The target is a carbonic anhydrase from Actinomycetota, or possibly one domain of it. Enzymes of this family interconvert carbon dioxide and bicarbonate.

Target sequence: MVAQEFVPSVDQLIERNKQFASETKNLELNAAPDMRLVVVACMDARMNIAEILGLETGDAHILRNAGGVVTDDVLRSICLSQRLLGTREIILLHHTDCGMQKVNETNFVNELRAEFGVEPNWAIEAFEDPYLDTQKSMQKVTENPFVDASNMCGFVYDVDSGLLHQVEEVI

Starting design, a 68-residue minibinder: QRYTTAELEAIRAEYKPIKRELSPQIQEAKREAWEQGGPSPELLRLIARYREAFDILLGVHNELNRRQ

Predicted complex (target, then binder):
């Protein structure tokens, strides 16, 4: 855990990219997602969204953040996805054992303020129950005037079983 | 304490279908507003009703869970 033992991976990533490029065929891919799908998911490193959902390159826009929560930037991105690139379906994807379930939002902000003398101007968006928070995220999309939520589903991914559990009306 | 558990359950039973029915109405109103190129008072009213119903349901949910 000593910071001086951290080795940046840029050279390794460049070399891996050369391998990738050498194996990539000249496939004609469209910028518009073929499945007309946008997925919002947690950035948890255990989640490979394309693998979990069986997506191929070019199928969907995939958005990631801490918790898979619907923030203003997520809403902006969905709006652009729908209006500029023709997506029509939204999947909101939380997961079990999410770090955001263990965050006390007030304590986290207080620690930042104590350490830096300022607090962030963005919300932490911590949650206790991923099923309820998925429904809260669906509500935010539904009530946003710029986003079409006609074809939206919410799921919780079980990190142990690999199964998706659809979120029904928790409330 | 303002409501009995039975009263809270009745509020939930009343507002769940209201929230459910409002969602497709909101999406239809969005389409109409987008086609007309401007804000829609009807869309804003539907969103306000949906938000109110959701907040009521969330409050009931949280209180019923606290009583467990």
């Amino acid at each position: 855990m000593v910071a001086q033992e951290f080795v940046p991976s840029v050279d390794q990533l460049i070399e891996r990219n050369k391998q990738f490029a050498s194996e990539t065929k000249n496939l004609e891919l469209n910028a518009a997602p073929d499945m007309r799908l946008v997925v919002v998911a947690c950035m948890d490193a255990r989640m490979n969204i394309a693998e979990i959902l069986g997506l191929e390159t070019g199928d969907a826009h995939i958005l990631r953040n801490a918790g898979g929560v619907v923030t203003d930037d997520v809403l902006r991105s969905i709006c652009l996805s729908q209006r500029l690139l023709g997506t029509r379906e939204i999947i909101l994807l939380h997961h079990t054992d999410c770090g955001m379930q263990k965050v006390n939002e007030t304590n986290f902000v207080n620690e930042l303020r104590a350490e830096f003398g300022v607090e962030p101007n963005w919300a932490i968006e911590a949650f206790e129950d991923p099923y309820l928070d998925t429904q809260k995220s669906m509500q935010k999309v539904t009530e946003n005037p710029f986003v079409d939520a006609s074809n939206m589903c919410g799921f919780v991914y079980d990190v142990d079983s690999g199964l998706l559990h659809q979120v029904e009306e928790v409330i | 304490q303002r409501y009995t558990t039975a009263e809270l359950e009745a509020i939930r039973a009343e507002y769940k279908p209201i929230k459910r029915e409002l969602s497709p109405q909101i999406q239809e109103a969005k389409r109409e507003a987008w086609e007309q190129g401007g804000p829609s008072p009807e869309l804003l009213r539907l969103i306000a009703r949906y938000r109110e119903a959701f907040d009521i349901l969330l409050g009931v949910h949280n209180e019923l869970n606290r009583r467990q």

The site comprises a helix (L132 to E143), the following loop (N144 to S150) and the target's tail (E169 to I171). Residues numbered above 68 always belong to the target, and the rest to the binder. Initially, the binder's first helix meets the loop, while its second lies against the target's helix and tail.

All structures and binding effects here are computed, and none has been tested experimentally. Each round mutates the best design so far and is compared with it.

## Round 1: S23G and Y50H

This pair is predicted to be advantageous and is kept. On the second helix, H50 retains tyrosine's contacts with Q139 and T142 and adds a hydrogen bond to E143. Position 23 only grazes T142 either way. The new bond may explain the gain, though neither mutation is tested alone.

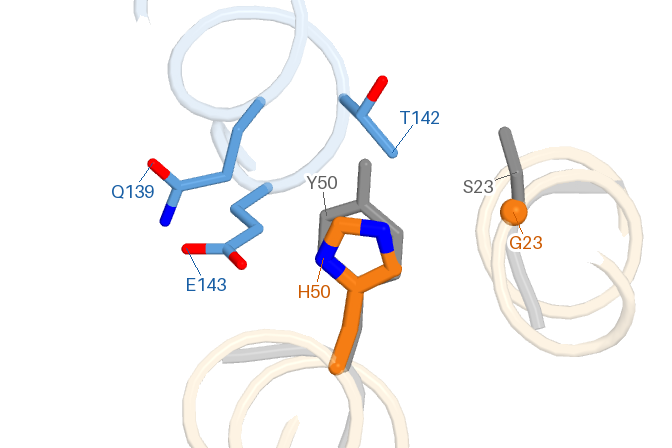
Y50H and S23G near Q139, T142 and E143, with old side chains gray, new ones orange and target residues blue. Only one of the repeated predictions is pictured each time, with dashes for its possible hydrogen bonds; the text follows the consensus of the predictions, so the two can differ.

## Round 2: F54T and H61S

Computed binding drops sharply, leaving no reliable placement for the binder. F54 had rested against Q135, K136, Q139 and I171, and H61 against L132 and I171. Small polar replacements probably cannot cover that surface.

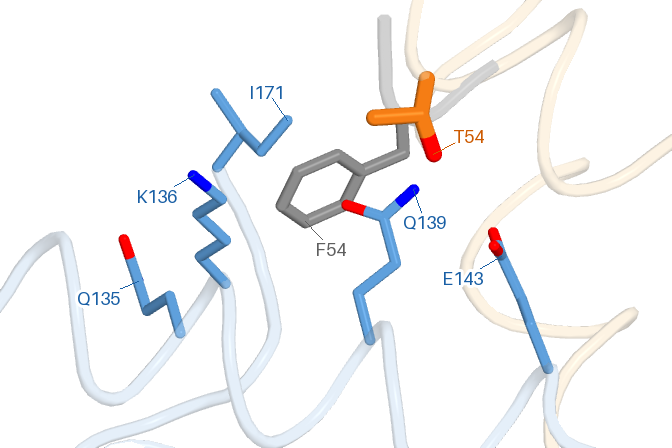
F54T beside target residues Q135, K136, Q139 and I171.

## Round 3: K19R and K30P

These first-helix mutations are predicted to be very damaging, and the complex becomes uncertain. K19 had bonded to E169 and the I171 backbone, and K30 to the backbone of V141, T142, N144 and V147. Arginine preserves the charge, so suspicion falls on proline, which donates no hydrogen bonds and disrupts helices.

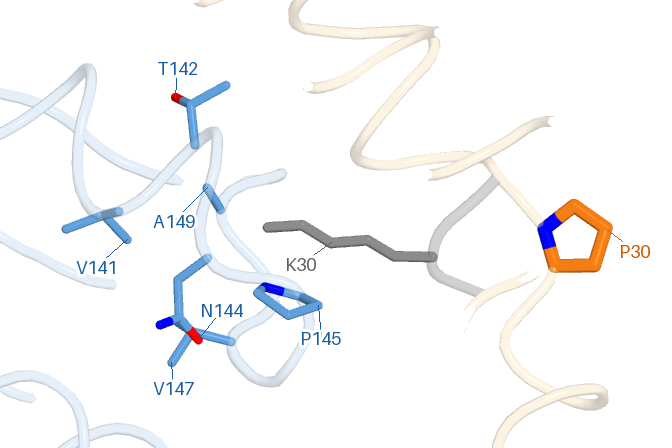
K30P overlaid on the earlier pose, near the target's V141, T142, N144 and V147.

## Round 4: L58F and N62H

Computed binding falls steeply. F58 keeps leucine's contacts with L132 and I171 but loses K136, and position 62 gives up its faint contact with L132. Salt bridges from K19 and R20 to E169 also disappear, suggesting that the added bulk shifts the binder.

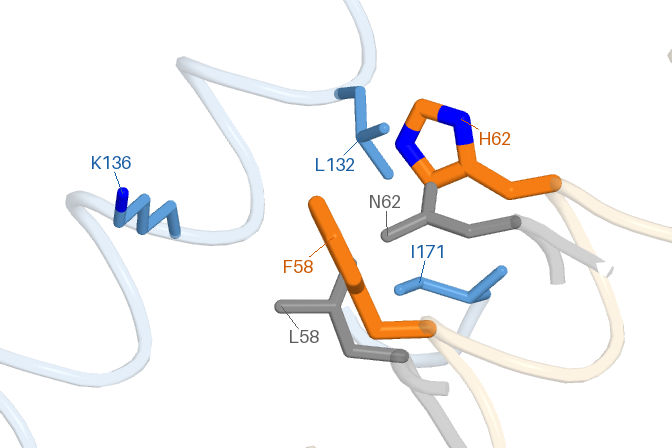
L58F and N62H with target residues L132, K136 and I171.

## Round 5: Q27H and R51A

Computed binding goes up, and both mutations carry forward. H27 lies against A149 and S150, giving up glutamine's hydrogen bonds to the T142 and A149 backbone. A51 loses arginine's salt bridge to E143 but keeps the backbone hydrogen bond. I47 gains contact with P145 as K30 loses it. These contacts do not readily explain the improvement.

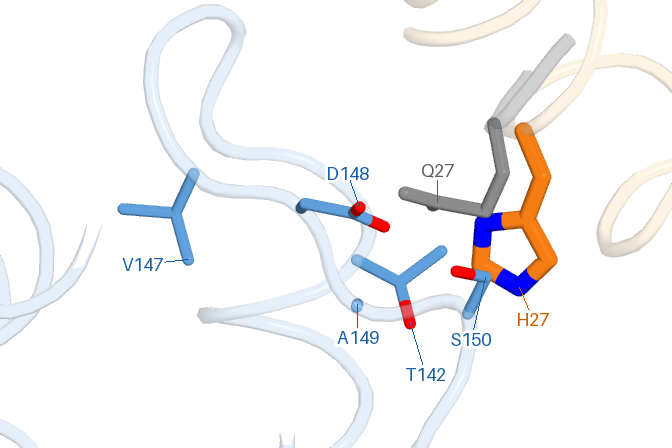
Q27H beside the target's T142, A149 and S150.

## Round 6: H27N and H50N

The predicted damage is large. N27 touches S150 but no longer A149, while N50 hydrogen-bonds to Q139 instead of E143. The salt bridges to E169 vanish too. Asparagine may be too small to replace one or both rings.

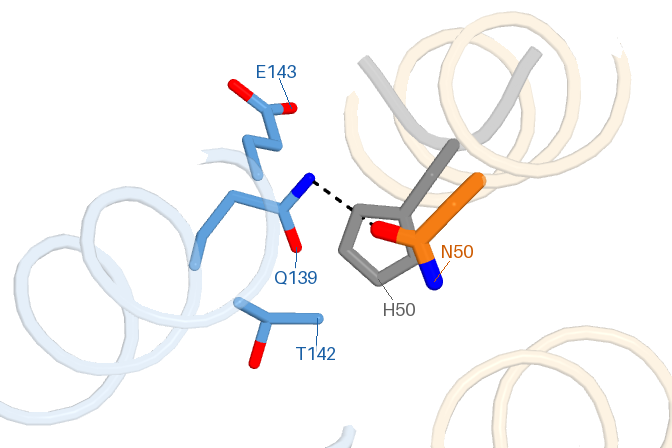
H50N with target residues Q139, T142 and E143.

## Round 7: K30Q and L58H

Computed binding goes far down, with no dependable bound structure. Glutamine lacks the charged amine that K30 offered the target backbone, and histidine brings polarity where L58 met L132, K136 and I171. Either could be responsible.

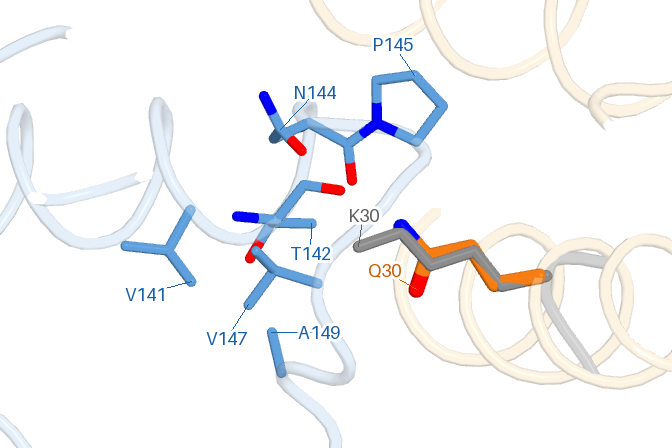
K30Q superimposed on the earlier pose, by the target's V141, T142, N144 and V147.

## Round 8: I26K and K30S

This combination is predicted to be severely damaging, and the binder's position is unresolved. Serine is probably too short to reach K30's backbone partners, while lysine puts a charge where I26 leaned on T142.

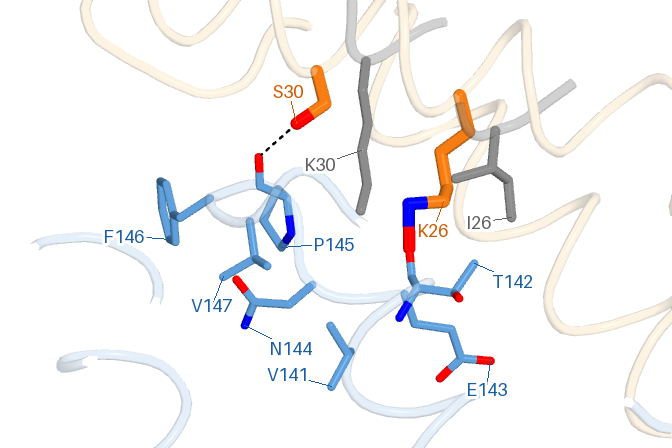
K30S and I26K along the target stretch from V141 to V147.

## Round 9: K16P and F54V

Computed binding plunges, and no convincing complex emerges. K16 had touched E169, and proline there may distort the first helix. Valine remains hydrophobic but probably cannot span the target's helix and I171 as F54 did.

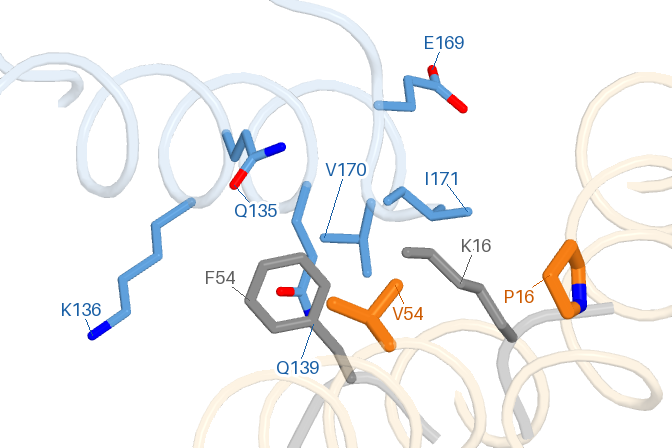
F54V and K16P near target residues Q135, K136, Q139, E169 and I171.

## Round 10: H27Y and L43K

Together these are predicted to be highly damaging, leaving the arrangement in doubt. Tyrosine may crowd H27's spot against A149 and S150, or lysine may sit poorly where L43 brushed P145.

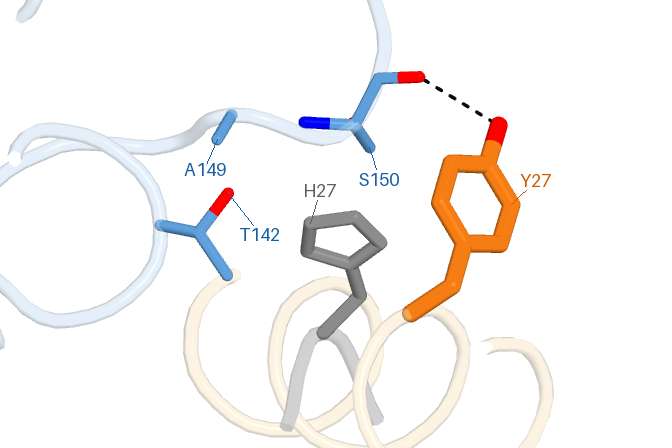
H27Y with the target's T142, A149 and S150.

## Round 11: I47V and H50R

A large fall in computed binding follows, without a trustworthy pose. Valine trims a side chain that touched E143 and P145. Arginine could in principle pair with E143, but its long, flexible chain may not reproduce histidine's fit.

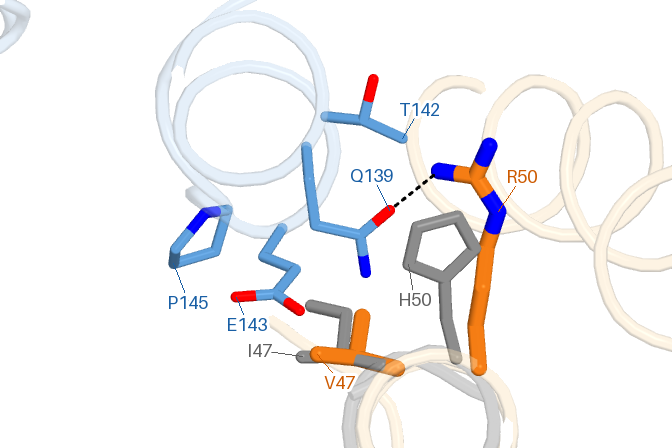
H50R and I47V beside target residues Q139, T142, E143 and P145.

## Round 12: K19D and H27N

Computed binding goes down. D19 loses lysine's bonds to E169 and I171 and only skims V170, perhaps repelled by E169's like charge. N27 makes just glancing contact with A149 and S150. A new hydrogen bond from R31 to S150 apparently does not compensate.

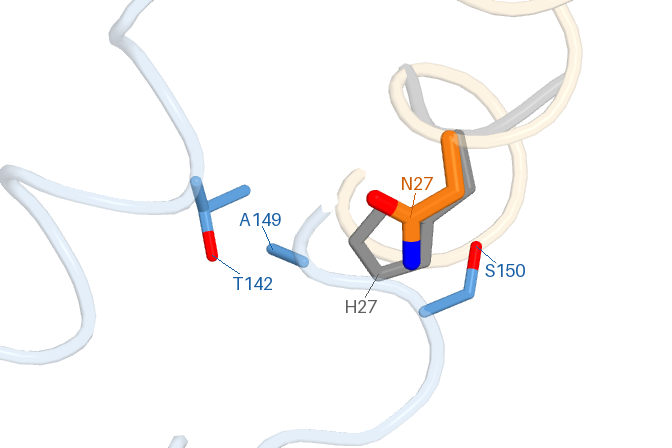
H27N near the target's T142, A149 and S150.

## Round 13: K19F and P39I

The pair is predicted to be advantageous and joins the best design so far. F19 trades lysine's polar bonds for contact with V170. In the binder's loop, where proline had no steady partner, I39 reaches P145 and F146, although I47 loses P145. Both mutations add hydrophobic contacts, so either may contribute.

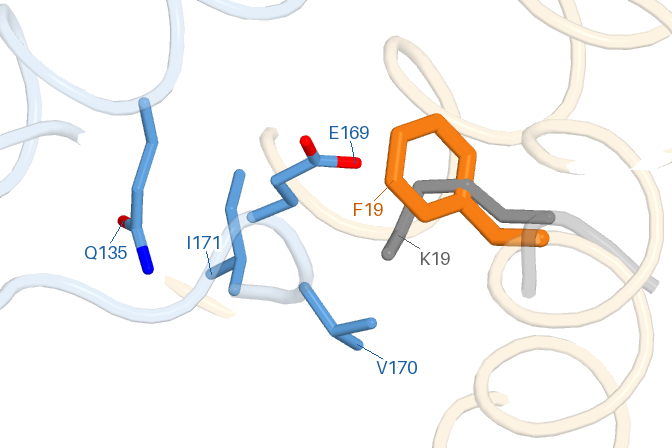
K19F beside target residues E169, V170 and I171.

## Round 14: I39L and I47K

Computed binding declines heavily, and the binder cannot be placed with confidence. Leucine changes the shape facing P145 and F146, while lysine replaces I47 against E143. Offering that glutamate an opposite charge is seemingly not enough.

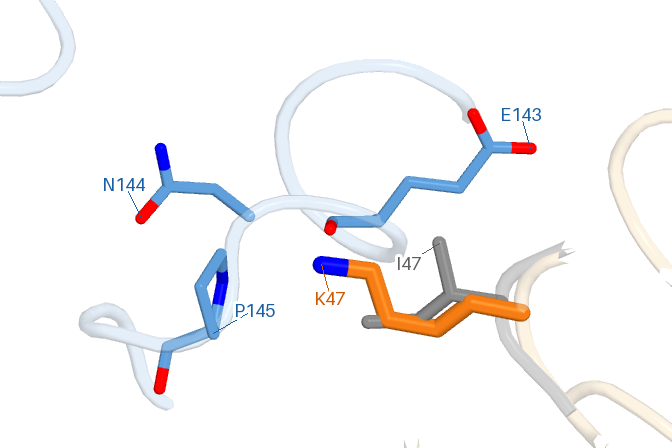
I47K laid over the earlier pose, with the target's E143, N144 and P145.

## Round 15: K30P and N62K

The prediction is strongly damaging, with no clear binding mode. N62 had scarcely met L132, so the likelier cause is proline removing K30's hydrogen bonds and straining the helix.

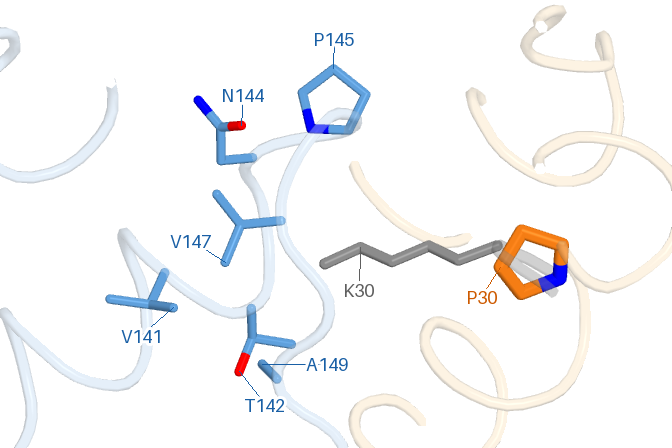
K30P mapped onto the earlier pose, beside the target's V141, T142, N144 and V147.

## Round 16: I47V and H61Y

These mutations are predicted to be tolerated, with binding about unchanged, and are not kept. V47 still touches E143, and Y61 covers L132 and I171 as histidine did. This points to H50R as the problem in round 11, although the surrounding design differs.

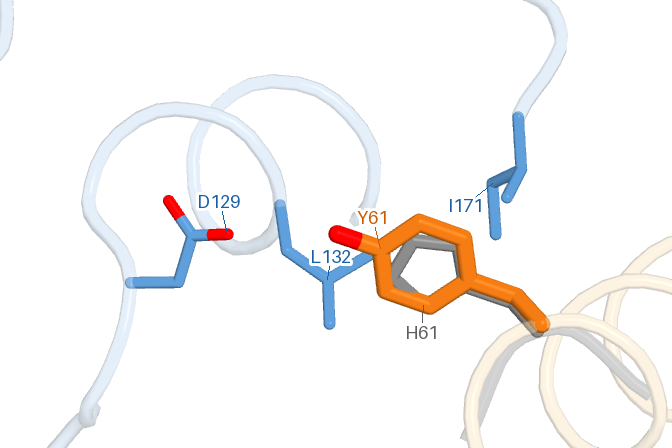
H61Y with target residues D129, L132 and I171.

## What this target wants

The best design overall comes from round 13 and carries K19F, S23G, Q27H, P39I, Y50H and R51A. Its computed binding is far better than the start's, and its interface is confidently modeled.

Final sequence: QRYTTAELEAIRAEYKPIFRELGPQIHEAKREAWEQGGISPELLRLIARHAEAFDILLGVHNELNRRQ

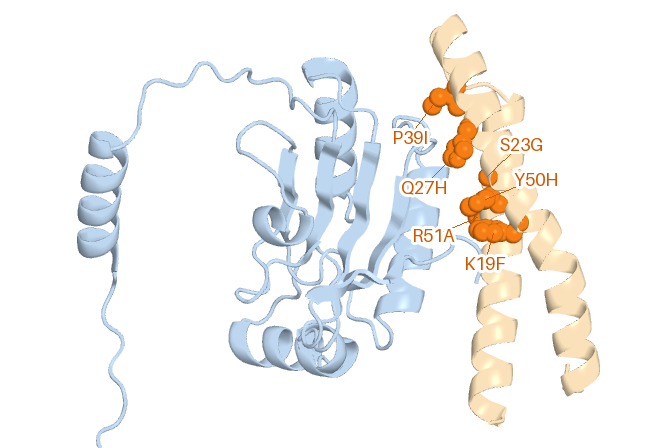
The final complex, with the target pale blue, the binder pale orange and mutated side chains as orange spheres.

Along the target's loop, the predictions favor lysine at binder position 30 to bond with the backbone, histidine at 27 against A149 and S150, and isoleucine at 39 over P145 and F146. W34, never mutated, also covers this loop. Along the target's helix and tail, they favor histidine at 50 bonding to E143, phenylalanine at 54, leucine at 58, a ring at 61 and phenylalanine at 19 against V170. Position 47 accepts isoleucine or valine, and the salt bridges from 19 and 51 appear dispensable.

The predictions argue against replacing K30, shrinking F54, putting proline at 16 or 30, or adding positive charge at 26, 43, 47 or 50. Because every mutation came with a partner, each single-position preference remains an inference.